A nanobody against coenzyme PQQ synthesis protein D

A phenylalanine stands out at this site on coenzyme PQQ synthesis protein D from Terrisporobacter: it projects from a helix and is touched by two different loops of the starting nanobody. No experiments lie behind what follows; structures and binding effects alike are computed predictions.

The target, possibly one domain of the protein: MEIKKDFNLRKIAGEYILMPKNTSQKGYNGLISLNEVEALVWENLEECKSEEEMISLITNRYNIKKSDAKKDLGDFLKQLEAADII

The starting nanobody: QVQLVESGGGLVQAGGSLRLSCAASGNIGSTYTMGWYRQTPGSQRELVATISYRRFSGAGNTNYVDSVKGRFTISGDNAKNTVYLQMSSLKPEDTAVYYCNLEQYFPILGESYDYWGQGTQVTVSS

Numbering runs sequentially along each chain. That phenylalanine is target F76. To one side lie the acidic E38, D72 and D75 and a hydrophobic pocket, which meet the nanobody's CDR1 and CDR2. To the other lies a largely nonpolar patch around I32 and L80, which meets CDR3. Mutations are always in the nanobody, and each variant is compared with the template, the best design up to that point.

1. The first variant combines R55G and F56W in CDR2 with P107L in CDR3. R55 forms salt bridges with target E38 and D75, F56 fills the pocket lined by V37, I58, I64, A69 and L73, and P107 grazes Q79. Predicted affinity decreases sharply, and the model cannot place the nanobody reliably. Glycine cannot form salt bridges and tryptophan may crowd the pocket, but the effects are not separable.

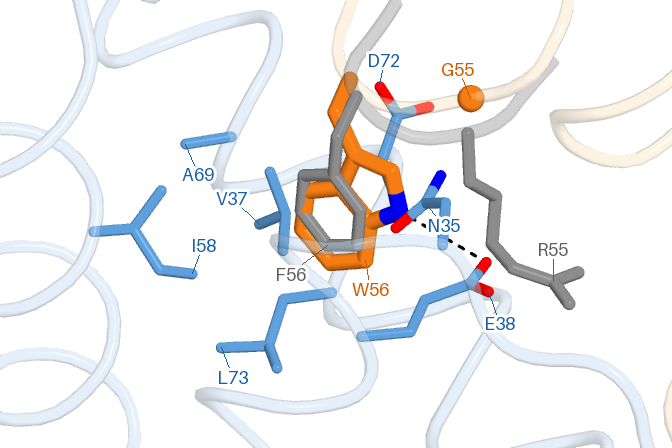
F56W and R55G near target V37, E38 and D72, with old side chains gray, new ones orange and target residues blue. Here and below, any dashes link polar atoms that lie close in one sampled model; the description keeps to bonds found in a majority of the models.

2. F56I changes the pocket residue, while Y105R and P107S change CDR3 residues that only brush target Q79. The combination is predicted to weaken binding greatly, leaving no dependable pose. Isoleucine is hydrophobic but shorter and branched, so it may fill the pocket less well than a flat ring.

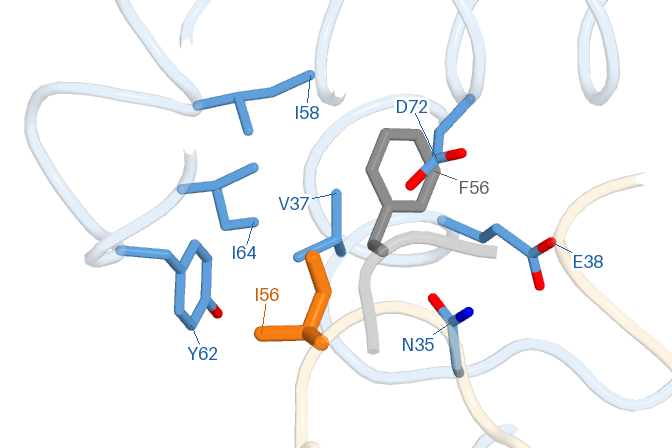
F56I among target V37, I58, Y62 and I64.

3. G29N and S30T both lie in CDR1. G29 skims target K71 and D75, while S30 hydrogen-bonds to D72 and rests against D75. Predicted affinity is essentially unchanged, and the template stays. T30 hydrogen-bonds to D75 instead and leans on K71, while N29 makes only glancing contacts. One polar interaction seems to substitute for another.

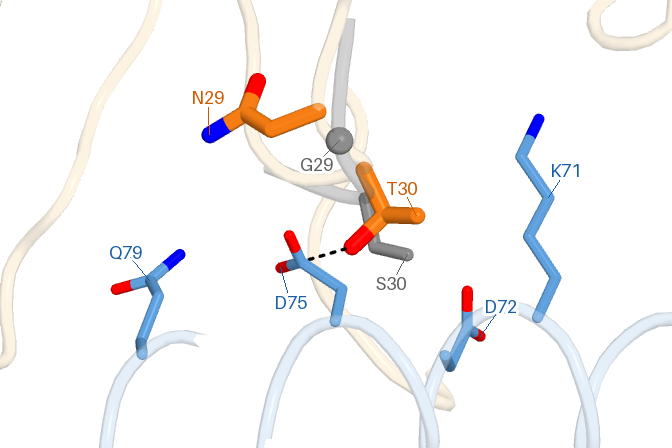
S30T and G29N beside target K71, D72, D75 and Q79.

4. F56W now comes with G29S, at the CDR1 edge of the interface, and L109I, where CDR3 covers target A82 and A83. Predicted affinity decreases steeply, and the binding mode becomes uncertain. Tryptophan is the mutation shared with variant 1, which suggests that its double ring is too bulky for the pocket.

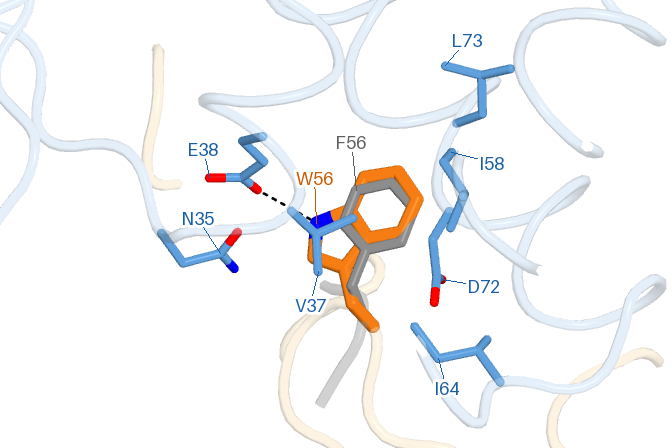
F56W with target V37, I58, I64 and L73.

5. S30R, R55N and F56N replace the three nanobody residues that surround target D72. The variant is predicted to weaken binding severely, and no trustworthy complex emerges. Asparagine lacks both the charge of R55 and the nonpolar surface of F56, and an arginine at 30 evidently does not compensate.

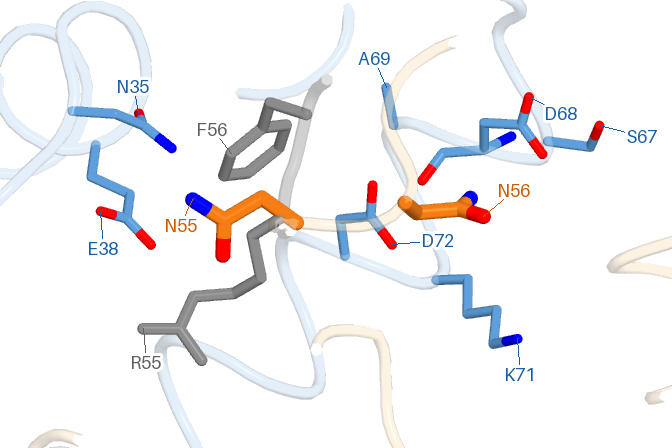
F56N and R55N, overlaid on the template's pose, near target N35, E38 and D72.

6. Y105K and I108D put charges into CDR3. Y105 is peripheral, whereas I108 sits against target I32, F76, Q79 and L80. There is a large decrease in predicted affinity, with the nanobody's position unresolved. The aspartate is the likelier cause, since a carboxylate would give up water to enter a mostly nonpolar patch.

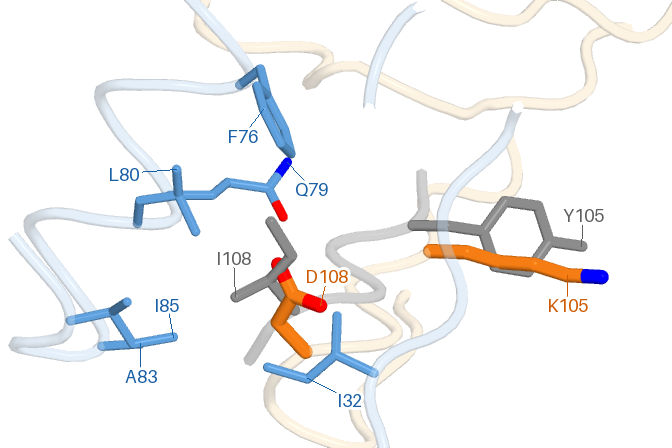
I108D and Y105K, overlaid on the template's pose, with target I32, F76 and L80.

7. R55G removes the side chain that pairs with target E38 and D75, and S112P alters a CDR3 residue with no lasting target contact. Predicted affinity decreases, and the pose is uncertain. Losing the salt bridges is the simplest explanation, although proline could also reshape CDR3.

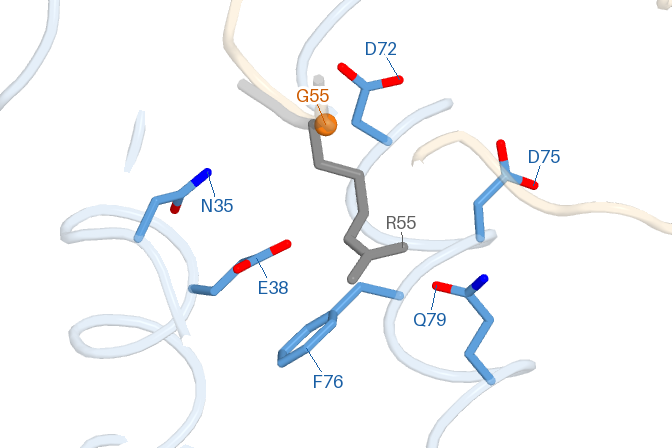
R55G beside target E38, D72, D75 and F76.

8. S30K replaces the hydroxyl that bonds to target D72, and F56V replaces the ring in the pocket. Together they are predicted to weaken binding substantially, and the model settles on no clear arrangement. Lysine might seem suited to the nearby acids, but valine probably leaves much of the pocket empty.

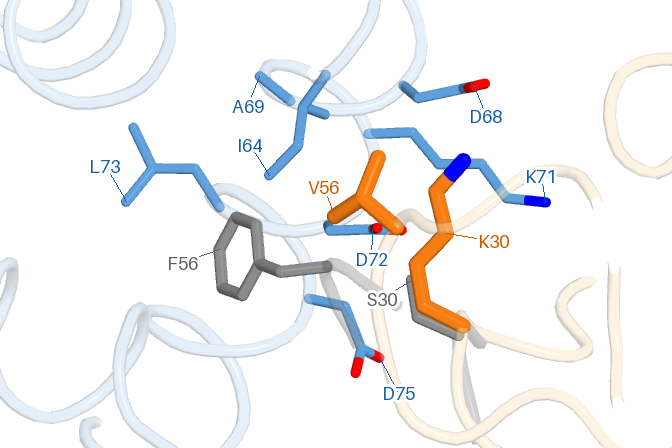
F56V and S30K, overlaid on the template's pose, near target I64, D72 and L73.

9. E103R and Q104D change neighbors in CDR3, neither of which touches the target consistently. Predicted affinity increases, and this variant becomes the template. The new residues make no stable target contact either, so the interface does not explain the gain. An effect on loop shape, or a slightly more positive charge facing an acidic site, is conceivable.

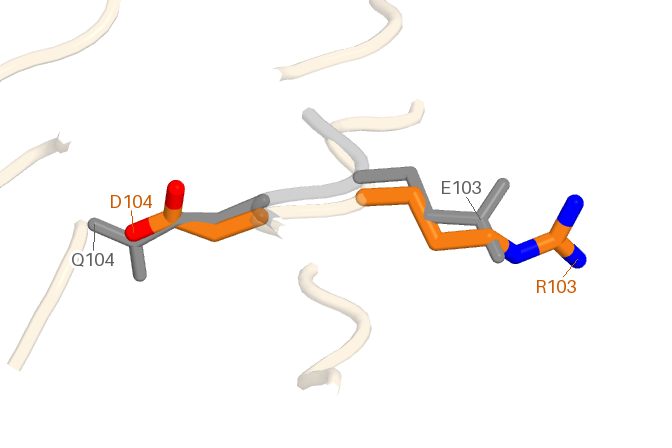
E103R and Q104D, with no target residue close enough to be drawn.

10. On the new template, R55G is paired with G58S, a CDR2 position without regular target contact. The pair is predicted to weaken binding. G55 keeps the backbone hydrogen bond to target N35 but loses the salt bridges and the contact with F76, while S58 stays clear. Nanobody F56 loses touch with A69, and I108 gains a backbone hydrogen bond to Q79. Backbone bonds apparently cannot replace the arginine side chain.

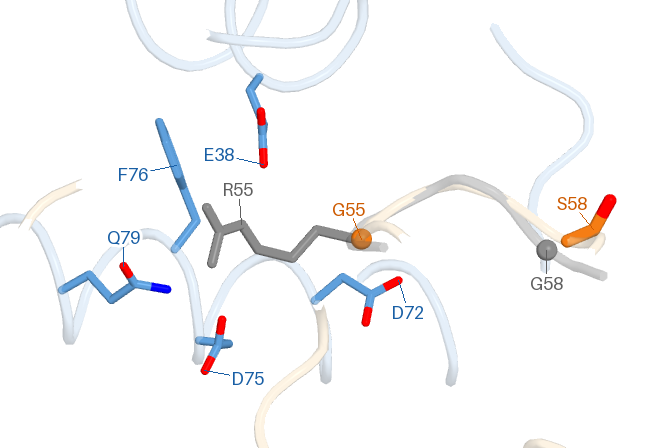
R55G and G58S with target E38, D75 and F76.

11. G29K and Y105L alter two rim residues, which lightly touch target D75 and Q79 respectively. Predicted affinity decreases sharply. K29 only grazes K71 and D75, L105 still brushes Q79, and nanobody F56 loses its contact with A69. These small shifts do not account for so large a drop.

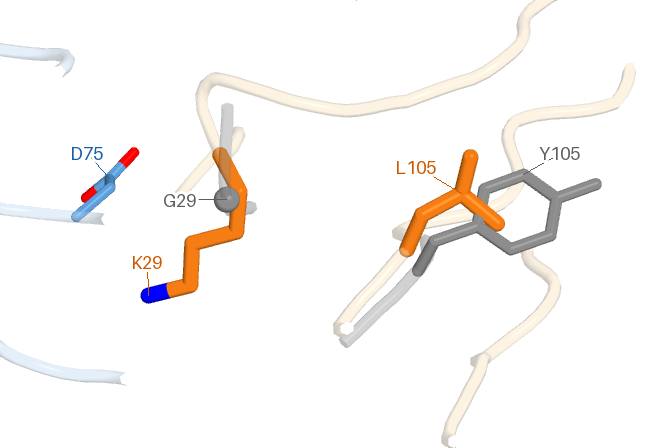
Y105L and G29K with target D75.

12. G29T in CDR1 accompanies F106Y and I108F in CDR3. G29 skims target D75, F106 lies against Q79, and I108 occupies the patch formed by I32, F76, Q79 and L80. The variant is predicted to strengthen binding and becomes the template, retaining E103R and Q104D. F108 keeps the isoleucine's partners and also reaches L34 and I85, while T29 and Y106 touch the target only lightly. Fuller coverage of the nonpolar patch is the likely reason, though no variant isolates it.

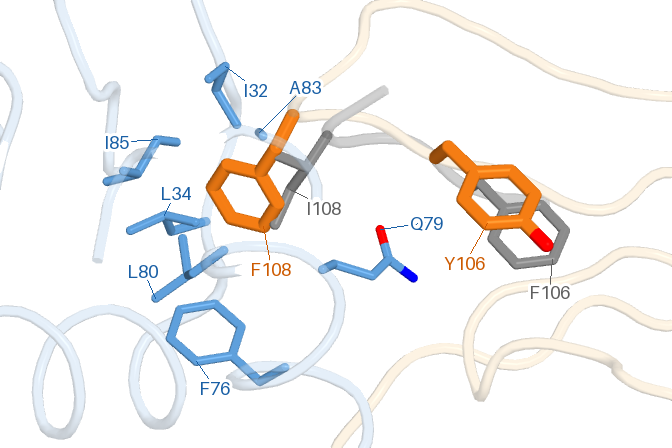
I108F and F106Y with target I32, L34, F76, L80 and I85.

13. F56R changes the pocket residue, and L109W enlarges a CDR3 residue that now contacts only target A83. Predicted affinity decreases greatly, and no credible pose remains. Despite the acids at its rim, the pocket has a hydrophobic lining that probably disfavors arginine. The tryptophan's share is unknown.

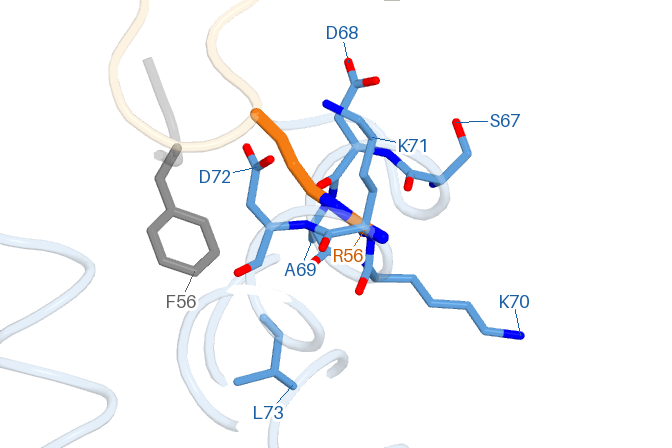
F56R, overlaid on the template's pose, near target A69, D72 and L73.

14. S30N and R55M act on the acidic surface, where S30 hydrogen-bonds to target D72 and, through a backbone bond, to D75, and R55 bridges E38 and D75. This is predicted to weaken binding. N30 preserves the serine's interactions. M55 keeps the backbone bond to N35 and still lies against D72, D75 and F76, but E38 and the salt bridges are lost, as is the contact between nanobody F56 and A69. A long side chain seems insufficient without the positive charge.

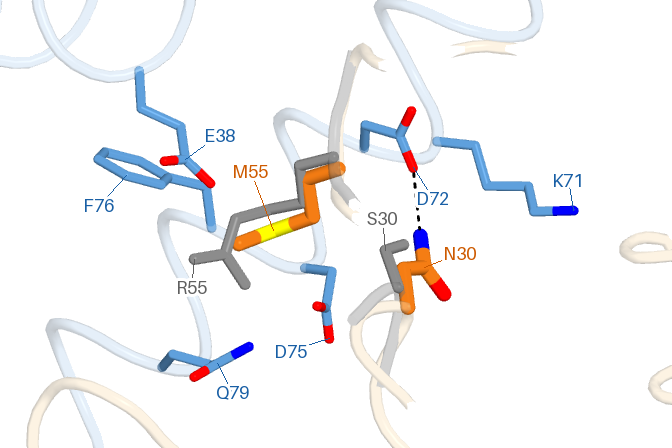
R55M and S30N with target E38, D72, D75 and F76.

15. R54I and F56A both fall in CDR2, where R54 brushes target S33, N35 and E38 and F56 occupies the pocket. A steep decrease in predicted affinity follows, with no well-defined complex. A methyl group would leave the pocket nearly vacant, and removing a positive charge near E38 may add to the loss.

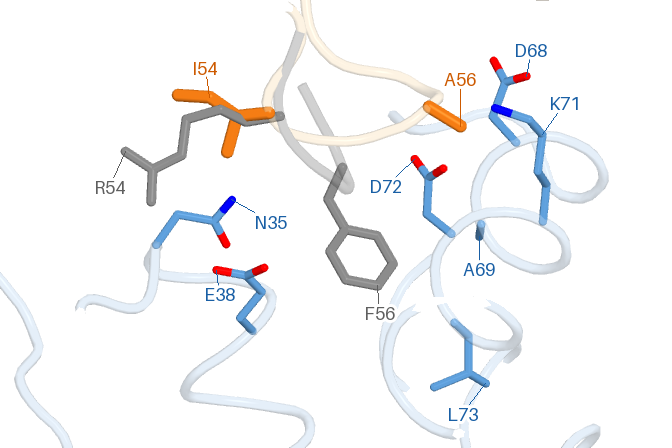
F56A and R54I, overlaid on the template's pose, near target N35, E38 and L73.

16. S30T and F56P change two residues that hydrogen-bond to target D72, the latter through a backbone bond. They are predicted to weaken binding severely, and the nanobody cannot be placed with confidence. S30T was tolerated in variant 3, which points to the proline: it removes the aromatic ring, constrains the loop and has no backbone NH to donate.

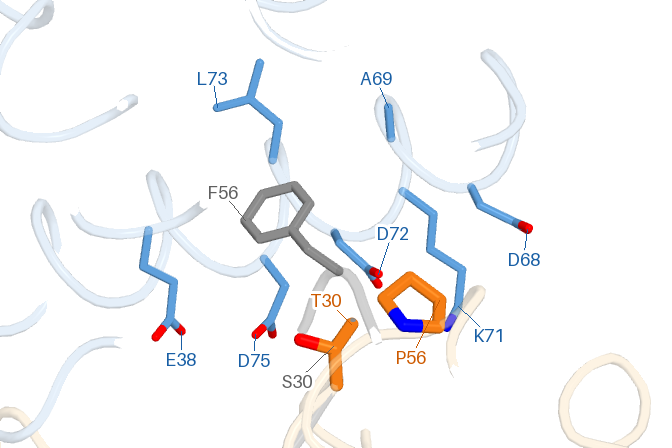
F56P and S30T, overlaid on the template's pose, near target A69, D72 and D75.

The best design is variant 12, carrying G29T, E103R, Q104D, F106Y and I108F. Its predicted affinity is far higher than that of the starting nanobody, and its interface is modelled with confidence.

The final sequence: QVQLVESGGGLVQAGGSLRLSCAASGNITSTYTMGWYRQTPGSQRELVATISYRRFSGAGNTNYVDSVKGRFTISGDNAKNTVYLQMSSLKPEDTAVYYCNLRDYYPFLGESYDYWGQGTQVTVSS

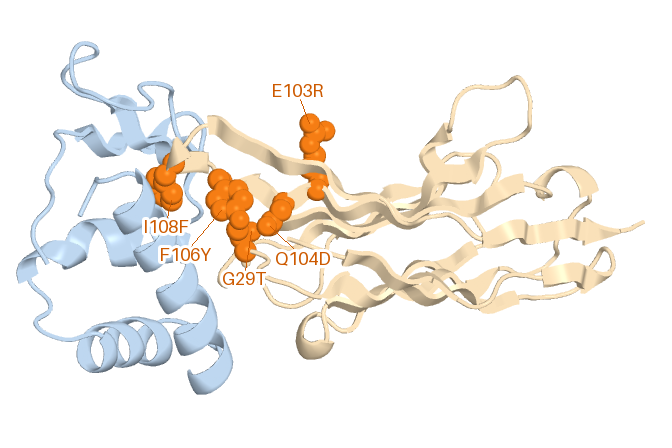
The final complex, with the target pale blue, the nanobody pale orange and side chains that differ from the start as orange spheres.

For this target, the predictions favor two aromatic anchors and a positive charge, at nanobody positions 56, 108 and 55. Position 56 wants phenylalanine in the pocket of target V37, I58, I64, A69 and L73. Every variant with a larger, smaller, polar or charged replacement fares far worse, although each also carries other mutations. Position 108 appears to want a large hydrophobic side chain, with phenylalanine covering target I32, L34, F76, L80 and I85; an acid there is best avoided. Position 55 favors arginine, paired with target E38 and D75, over the uncharged residues tried.

Around this core, position 30 suits a small hydrogen-bonding residue facing target D72 and D75, and L109 supplies a nonpolar contact with A83. The predictions also favor keeping R103 and D104 together, though neither has a steady target contact. They give no support to adding lysine or arginine at 29, 30 or 105 simply because the site is acidic.